# Designing a minibinder against a GRAM domain-containing protein

The target was a GRAM domain-containing protein from Nitrososphaeria.

Target sequence: MDKTSSSSNKEKNVLFEDCSEDTLKSGILTLTNRKLAFEKTKGRIATLSKELLGEKIEFELKDIAQARSEGRIIKKLVIELNNSNNTYKFGVMNPGNWVKEIKLQIEDQNKGSS

Starting binder sequence: DEKELKRLIRRMKKAIENAGSSPKDKAAKKFLKDVFFDLFIADPDEDDVEEKYRLLMRELRKLAKKFGSEYADAILNQ

Backbone model:
């Protein structure tokens, strides 16, 4: 009967914006209360055929070792992972804001699980 | 030069943050976001600072023609 009894952690978008990634180029970067996800999008360039295999890069928040803003003229969001030497760089308008929000979501998740 | 481009980028971001909520303001904000994306996010080539500067100046002139000089002046002159 009581349909709204669950106070479970619904995944919700915290930030999202059009972005770039060094290899996959244009896409959308989304931060939720559970993950950071890049999804390559169809460009508006000429004849973009839809791809059934849209490239995605997802990081669970627990797997992120560091988020920082780096760059000389144009700063990028840099993500380092706990269990990998790989570093991912995303072009976003305000990388500092992304760093701040990512850290807040990681802190919130750590209160609940570790 | 590099310092001037960095200054314009900072002012551009500030203008986007401070944009009003009227339909005209939303259109100007979108224009600025699209310019920033095209020049600095989709093609982040830092090796041609002068080209980026010239392209940005061209787009700011378009902004002034489309939406009046208010937004362009805030970025260019202060």
């Amino acid at each position: 009967m009581d349909k709204t009894s669950s106070s479970s952690n619904k995944e919700k978008n915290v930030l999202f914006e059009d972005c770039s990634e060094d290899t996959l180029k244009s896409g959308i970067l989304t931060l939720t209360n559970r993950k950071l996800a890049f999804e390559k999008t169809k460009g508006r360039i000429a004849t973009l055929s839809k791809e059934l295999l849209g490239e995605k890069i997802e990081f669970e928040l627990k797997d992120i070792a560091q988020a920082r803003s780096e760059g000389r003229i144009i700063k990028k969001l840099v993500i380092e992972l706990n269990n990998s030497n790989n570093t991912y760089k995303f072009g976003v308008m305000n990388p500092g804001n992304w760093v701040k929000e990512i850290k807040l979501q990681i802190e919130d998740q750590n209160k609940g699980s570790s | 030069d590099e310092k001037e481009l960095k200054r314009l980028i900072r002012r551009m971001k500030k203008a986007i943050e401070n944009a009003g909520s009227s339909p005209k303001d939303k259109a100007a904000k979108k224009f600025l976001k699209d310019v920033f994306f095209d020049l600095f996010i989709a093609d982040p080539d830092e090796d041609d600072v002068e080209e980026k500067y010239r392209l940005l100046m061209r787009e700011l002139r378009k902004l002034a023609k489309k939406f009046g000089s208010e937004y362009a002046d805030a970025i260019l002159n202060q």

All structures and binding effects described here were predicted by computation, not measured in a laboratory.

## Design 1: E17Q+F37R+F40I

For E17Q+F37R+F40I, the predicted result was a loss of binding relative to the starting design, which remained the current lead. On binder helix 2, F37 had rested against target D18 and C19; R37 formed a salt bridge with D18 but left C19. Binder I40 still met target I74, while Q17, on helix 1, lost a faint contact with target N94. No single change could be blamed.

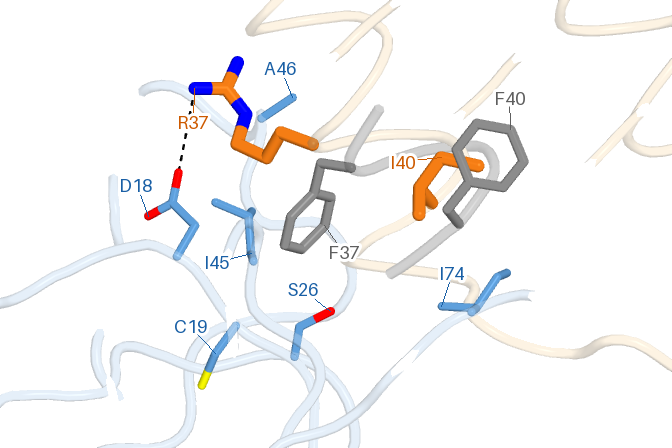
F37R and F40I near target D18, C19 and I74, with old side chains gray, new ones orange and target residues blue. Only one of the repeated predictions is pictured each time, with dashes for its possible hydrogen bonds; a bond that most other predictions lack is treated as absent in the text.

## Design 2: F36Q+I41R+A42R

F36Q+I41R+A42R made the binder far inferior to the current lead in predicted binding. On binder helix 2, F36 had covered target M93, and I41 had nestled among target C19, S20, G91 and V92; loop residue A42 had no lasting contact. The variant could not be placed reliably, perhaps because two hydrophobic contact residues had become polar.

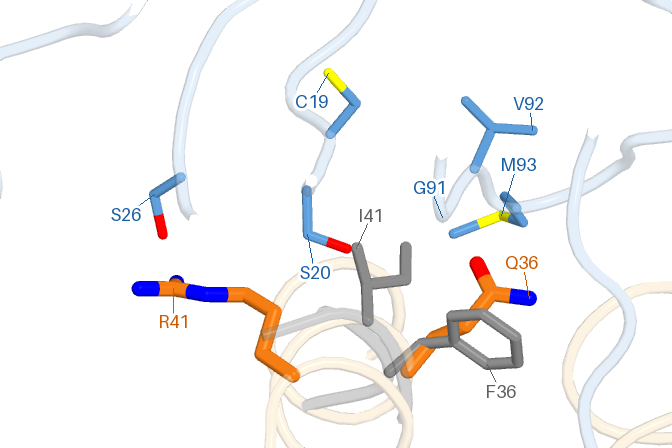
I41R and F36Q overlaid on the earlier pose, near target C19, S20, G91, V92 and M93.

## Design 3: K6Y

With K6Y installed, the binder was predicted to be about equivalent to the current lead, and the change was not kept. On helix 1, tyrosine preserved lysine's contact with target I73 but lost its hydrogen bond to the target R72 backbone, suggesting that this bond mattered little.

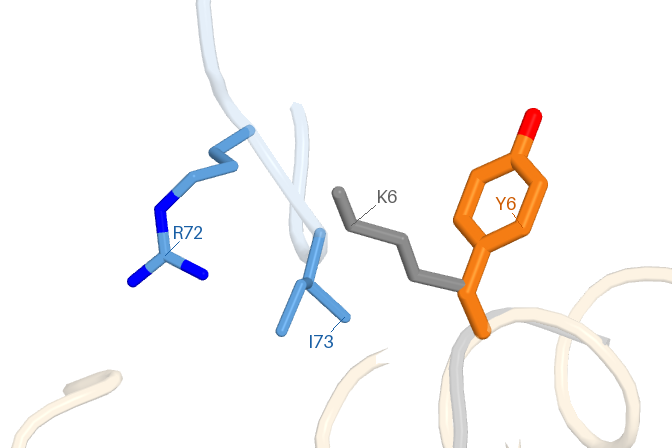
K6Y beside target R72 and I73.

## Design 4: E2D

Given E2D, binding was expected to improve, and this design became the current lead. At the start of helix 1, the shorter acid kept the salt bridge with target R72 and the contact with target I73, though it no longer lay against the arginine. Binder V49 gained contact with target I73, while binder K33 drew away from target M93. Aspartate may have let the binder settle more comfortably against the target's R72 loop.

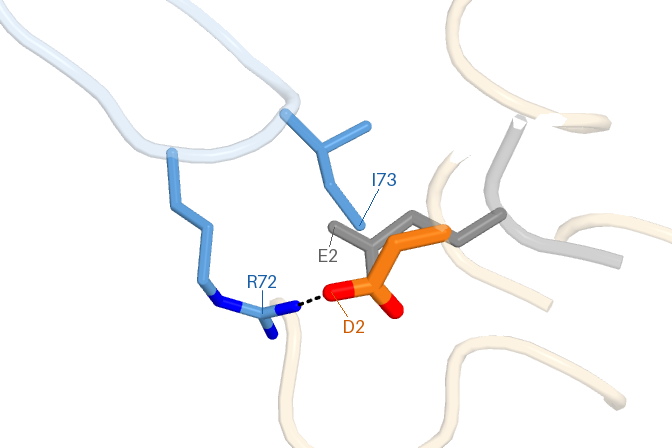
E2D beside target R72 and I73.

## Design 5: F37R

Compared with the current lead, F37R was computed to bind far worse. The phenylalanine ring had touched target D18, C19 and R44. Arginine kept only the first contact, and binder D34 lost its salt bridge with target R44. Despite the nearby acid, this patch seemed to prefer a broad nonpolar ring to a positive charge, consistent with design 1.

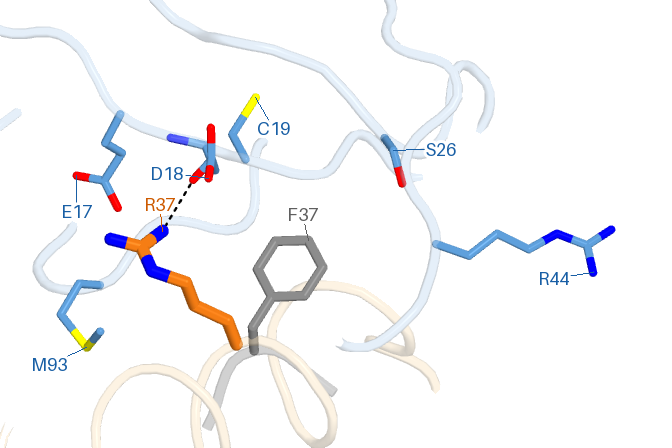
F37R near target D18, C19 and R44.

## Design 6: I9Y+K13R+E46D

The binder was changed by I9Y+K13R+E46D, and predicted binding was enhanced, making this the current lead. On helix 1, I9 had only grazed the target, whereas Y9 lay against target I74 and hydrogen-bonded to the target K75 backbone. Binder R13 kept lysine's hydrogen bond to the target M93 backbone and also reached target N94.

In the binder's loop, D46 retained the salt bridge with target R72 and the hydrogen bonds to the backbone of target I73 and I74, adding a backbone hydrogen bond to that arginine. Each change added an interaction, so the credit could not be divided.

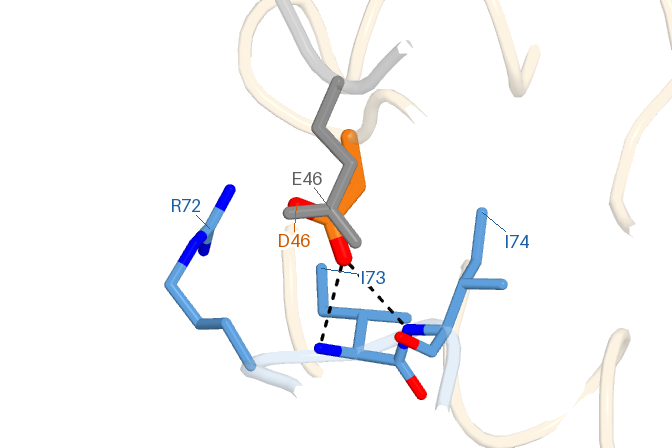
E46D beside target R72, I73 and I74.

## Design 7: K30R+F40I+D45G

For K30R+F40I+D45G, the modelled result was a large loss of binding against the current lead. Binder R30 only skimmed the target, I40 still met target I74, and G45 lost a marginal contact there. Elsewhere, binder Y9 lost its hydrogen bond, and I41 left target C19 and M93. Both designs containing F40I fared poorly, hinting that the ring supported neighboring contacts, although glycine might also have loosened the loop.

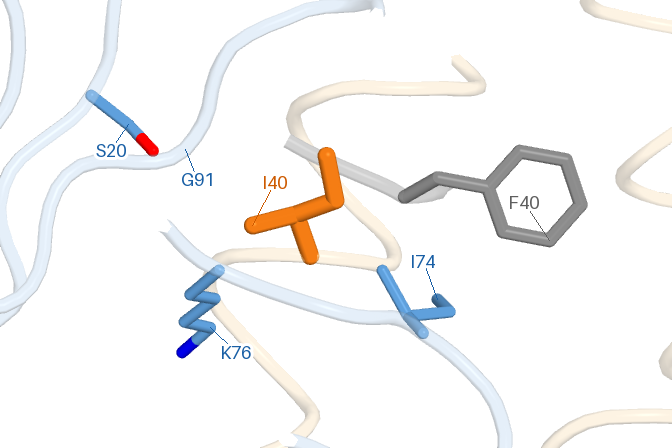
F40I among target S20, I74, K76 and G91.

## Design 8: P44D

In predicted binding, P44D made the binder inferior to the current lead. The loop proline had leaned on target K76. Aspartate formed a salt bridge with that lysine but also approached the negatively charged target D22, and the repulsion probably outweighed the attraction.

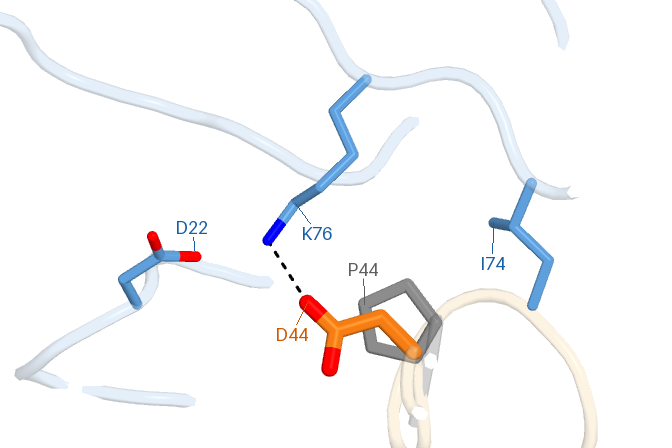
P44D near target D22, I74 and K76.

## Design 9: K33R

With K33R in place, the binder was predicted to roughly match the current lead, which was retained. Both side chains only brushed target M93 from helix 2, so exchanging one positive residue for another apparently altered little.

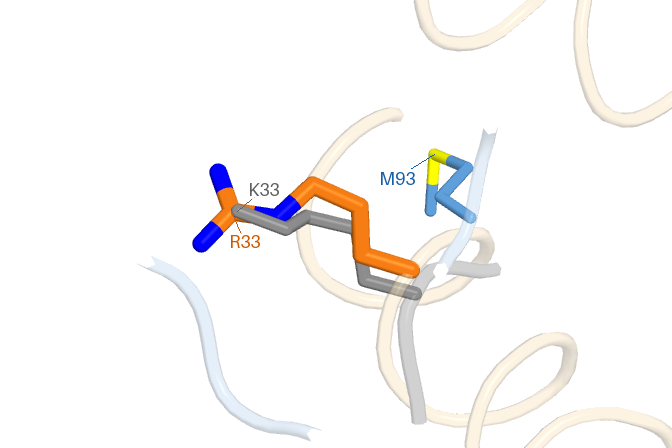
K33R near target M93.

## Design 10: I16W

Given I16W, binding was expected to fall far below that of the current lead. Isoleucine on helix 1 had sat against target M93, and the variant had no dependable binding pose. Tryptophan, although also hydrophobic, was plausibly too bulky for the space.

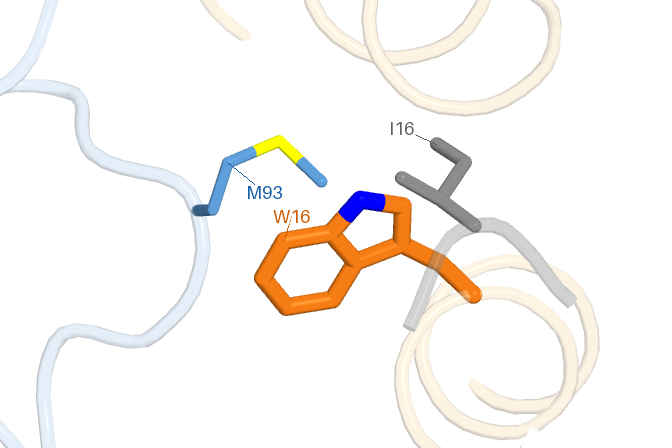
I16W beside target M93.

## Design 11: K6A+D38E+P44A

Set against the current lead, K6A+D38E+P44A was computed to bind about equally and was not carried forward. Binder A6 kept only a trace of contact with target I73, position 38 still had no steady partner, and A44 reached target K76 as proline had. The original side chains seemed dispensable, though new contacts, including binder D34 with target R44, might have offset small losses.

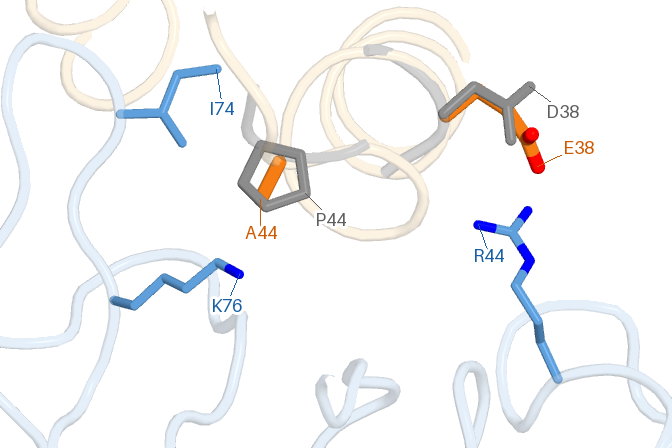
P44A and D38E with target R44, I74 and K76.

## Design 12: E17Q+D45M+V49L

The binder received E17Q+D45M+V49L, and predicted binding was severely impaired relative to the current lead. L49, on helix 3, made firmer contact with target I73, M45 remained peripheral, and Q17 lost its light touch on target N94. However, binder L5 left target I73, and binder D46 lost its salt bridge with target R72 and its hydrogen bond to target I73. Disturbing that network probably cost more than leucine added.

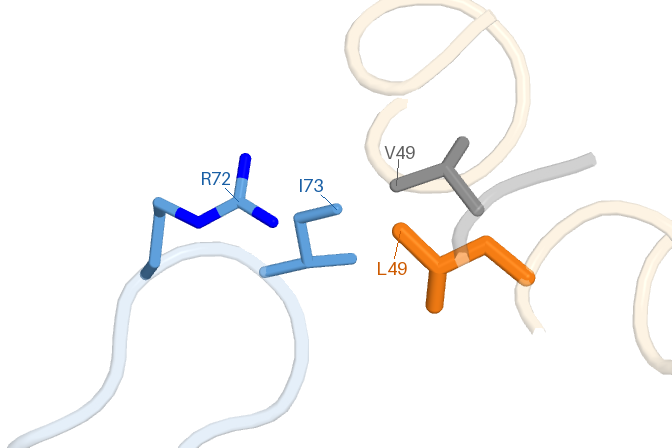
V49L near target R72 and I73.

## Design 13: F36L+D46F+V49Q

For F36L+D46F+V49Q, the prediction was a loss of binding relative to the current lead. Binder L36 still met target M93, but neither F46 nor Q49 held a lasting contact. The pose shifted, and binder D2 and L5 disengaged from the target's R72 loop. Removing D46 was a likely cause, since a phenyl ring could not replace its polar bonds, but that change was not tested alone.

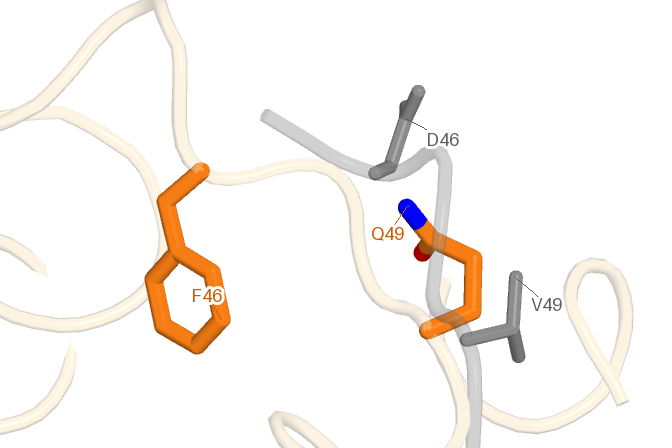
D46F and V49Q, with the old binder overlaid on the new pose.

## Design 14: K6V+I41F+D47P

K6V+I41F+D47P left the binder far inferior to the current lead in modelled binding. No trustworthy pose emerged to explain why. Since binder position 6 had tolerated other residues, suspicion fell on F41 crowding the site around target G91 and V92, or on P47 straining the loop beside binder D46.

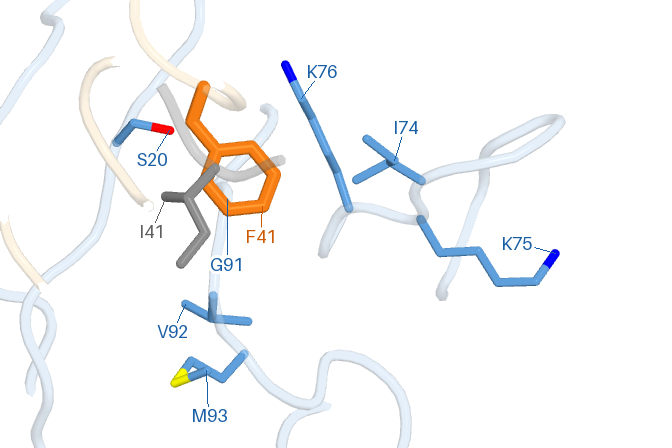
I41F near target S20, G91, V92 and M93.

## Design 15: P44G

With P44G installed, the binder was predicted to be on par with the current lead, and the change was set aside. Glycine only grazed target I74 and K76. Together with design 11, this suggested that proline's contact was optional and that the penalty in design 8 came from the acid.

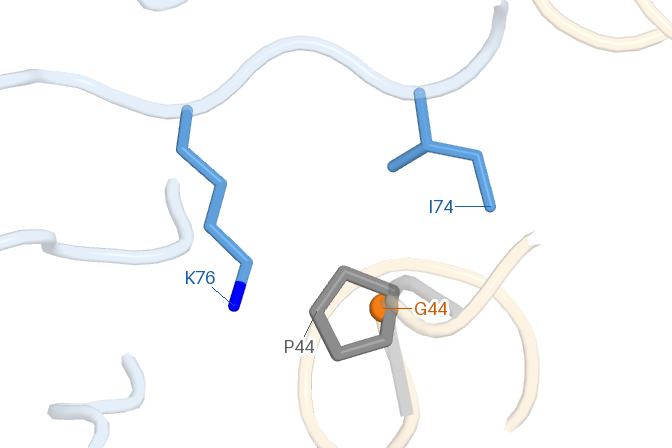
P44G near target I74 and K76.

## Design 16: K52F

Given K52F, binding was expected to be greatly diminished relative to the current lead. This helix 3 lysine had scarcely reached target I74, and the variant could not be positioned with confidence. The contacts did not explain so large a loss.

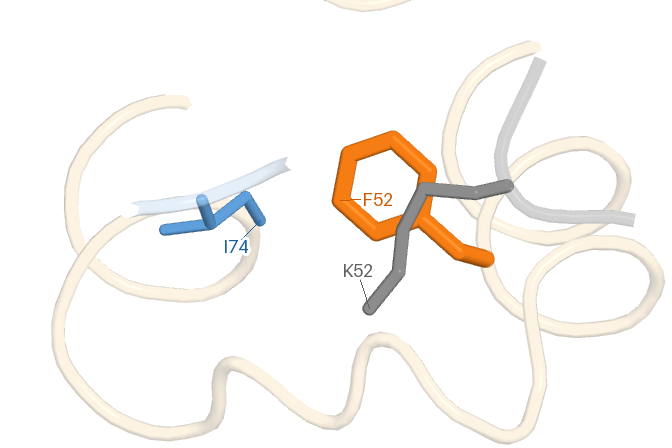
K52F near target I74.

## What the predictions favored

The best overall was design 6, which carried E2D+I9Y+K13R+E46D. It had a confidently modelled interface and was predicted to bind far better than the starting design.

Final binder sequence: DDKELKRLYRRMRKAIENAGSSPKDKAAKKFLKDVFFDLFIADPDDDDVEEKYRLLMRELRKLAKKFGSEYADAILNQ

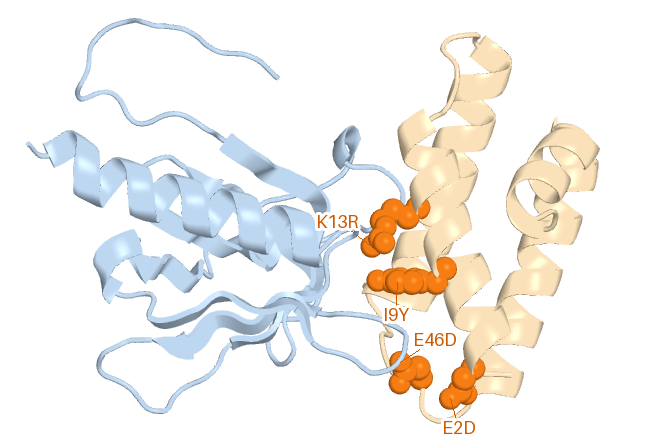
The final complex, with the target pale blue, the binder pale orange and side chains that differ from the start as orange spheres.

The predictions favored short acids at binder positions 2 and 46, both paired with target R72, with D46 also bonding to the backbone of target I73 and I74. Binder L5, Y9 and F40 supplied nonpolar surface against those isoleucines. Binder Y9 and R13, favored as a group with D46, offered hydrogen bonds to the target backbone.

Around target M93 and C19, the preference was for well-fitted hydrophobic side chains: isoleucine at binder positions 16 and 41 and phenylalanine at 36 and 37. Binder positions 6, 33, 38 and 44 allowed some variation.

The single changes to avoid were F37R, I16W, P44D and K52F. Replacing F40, I41, D45 or V49, or removing the acid at position 46, was also disfavored, though only in combination with other changes.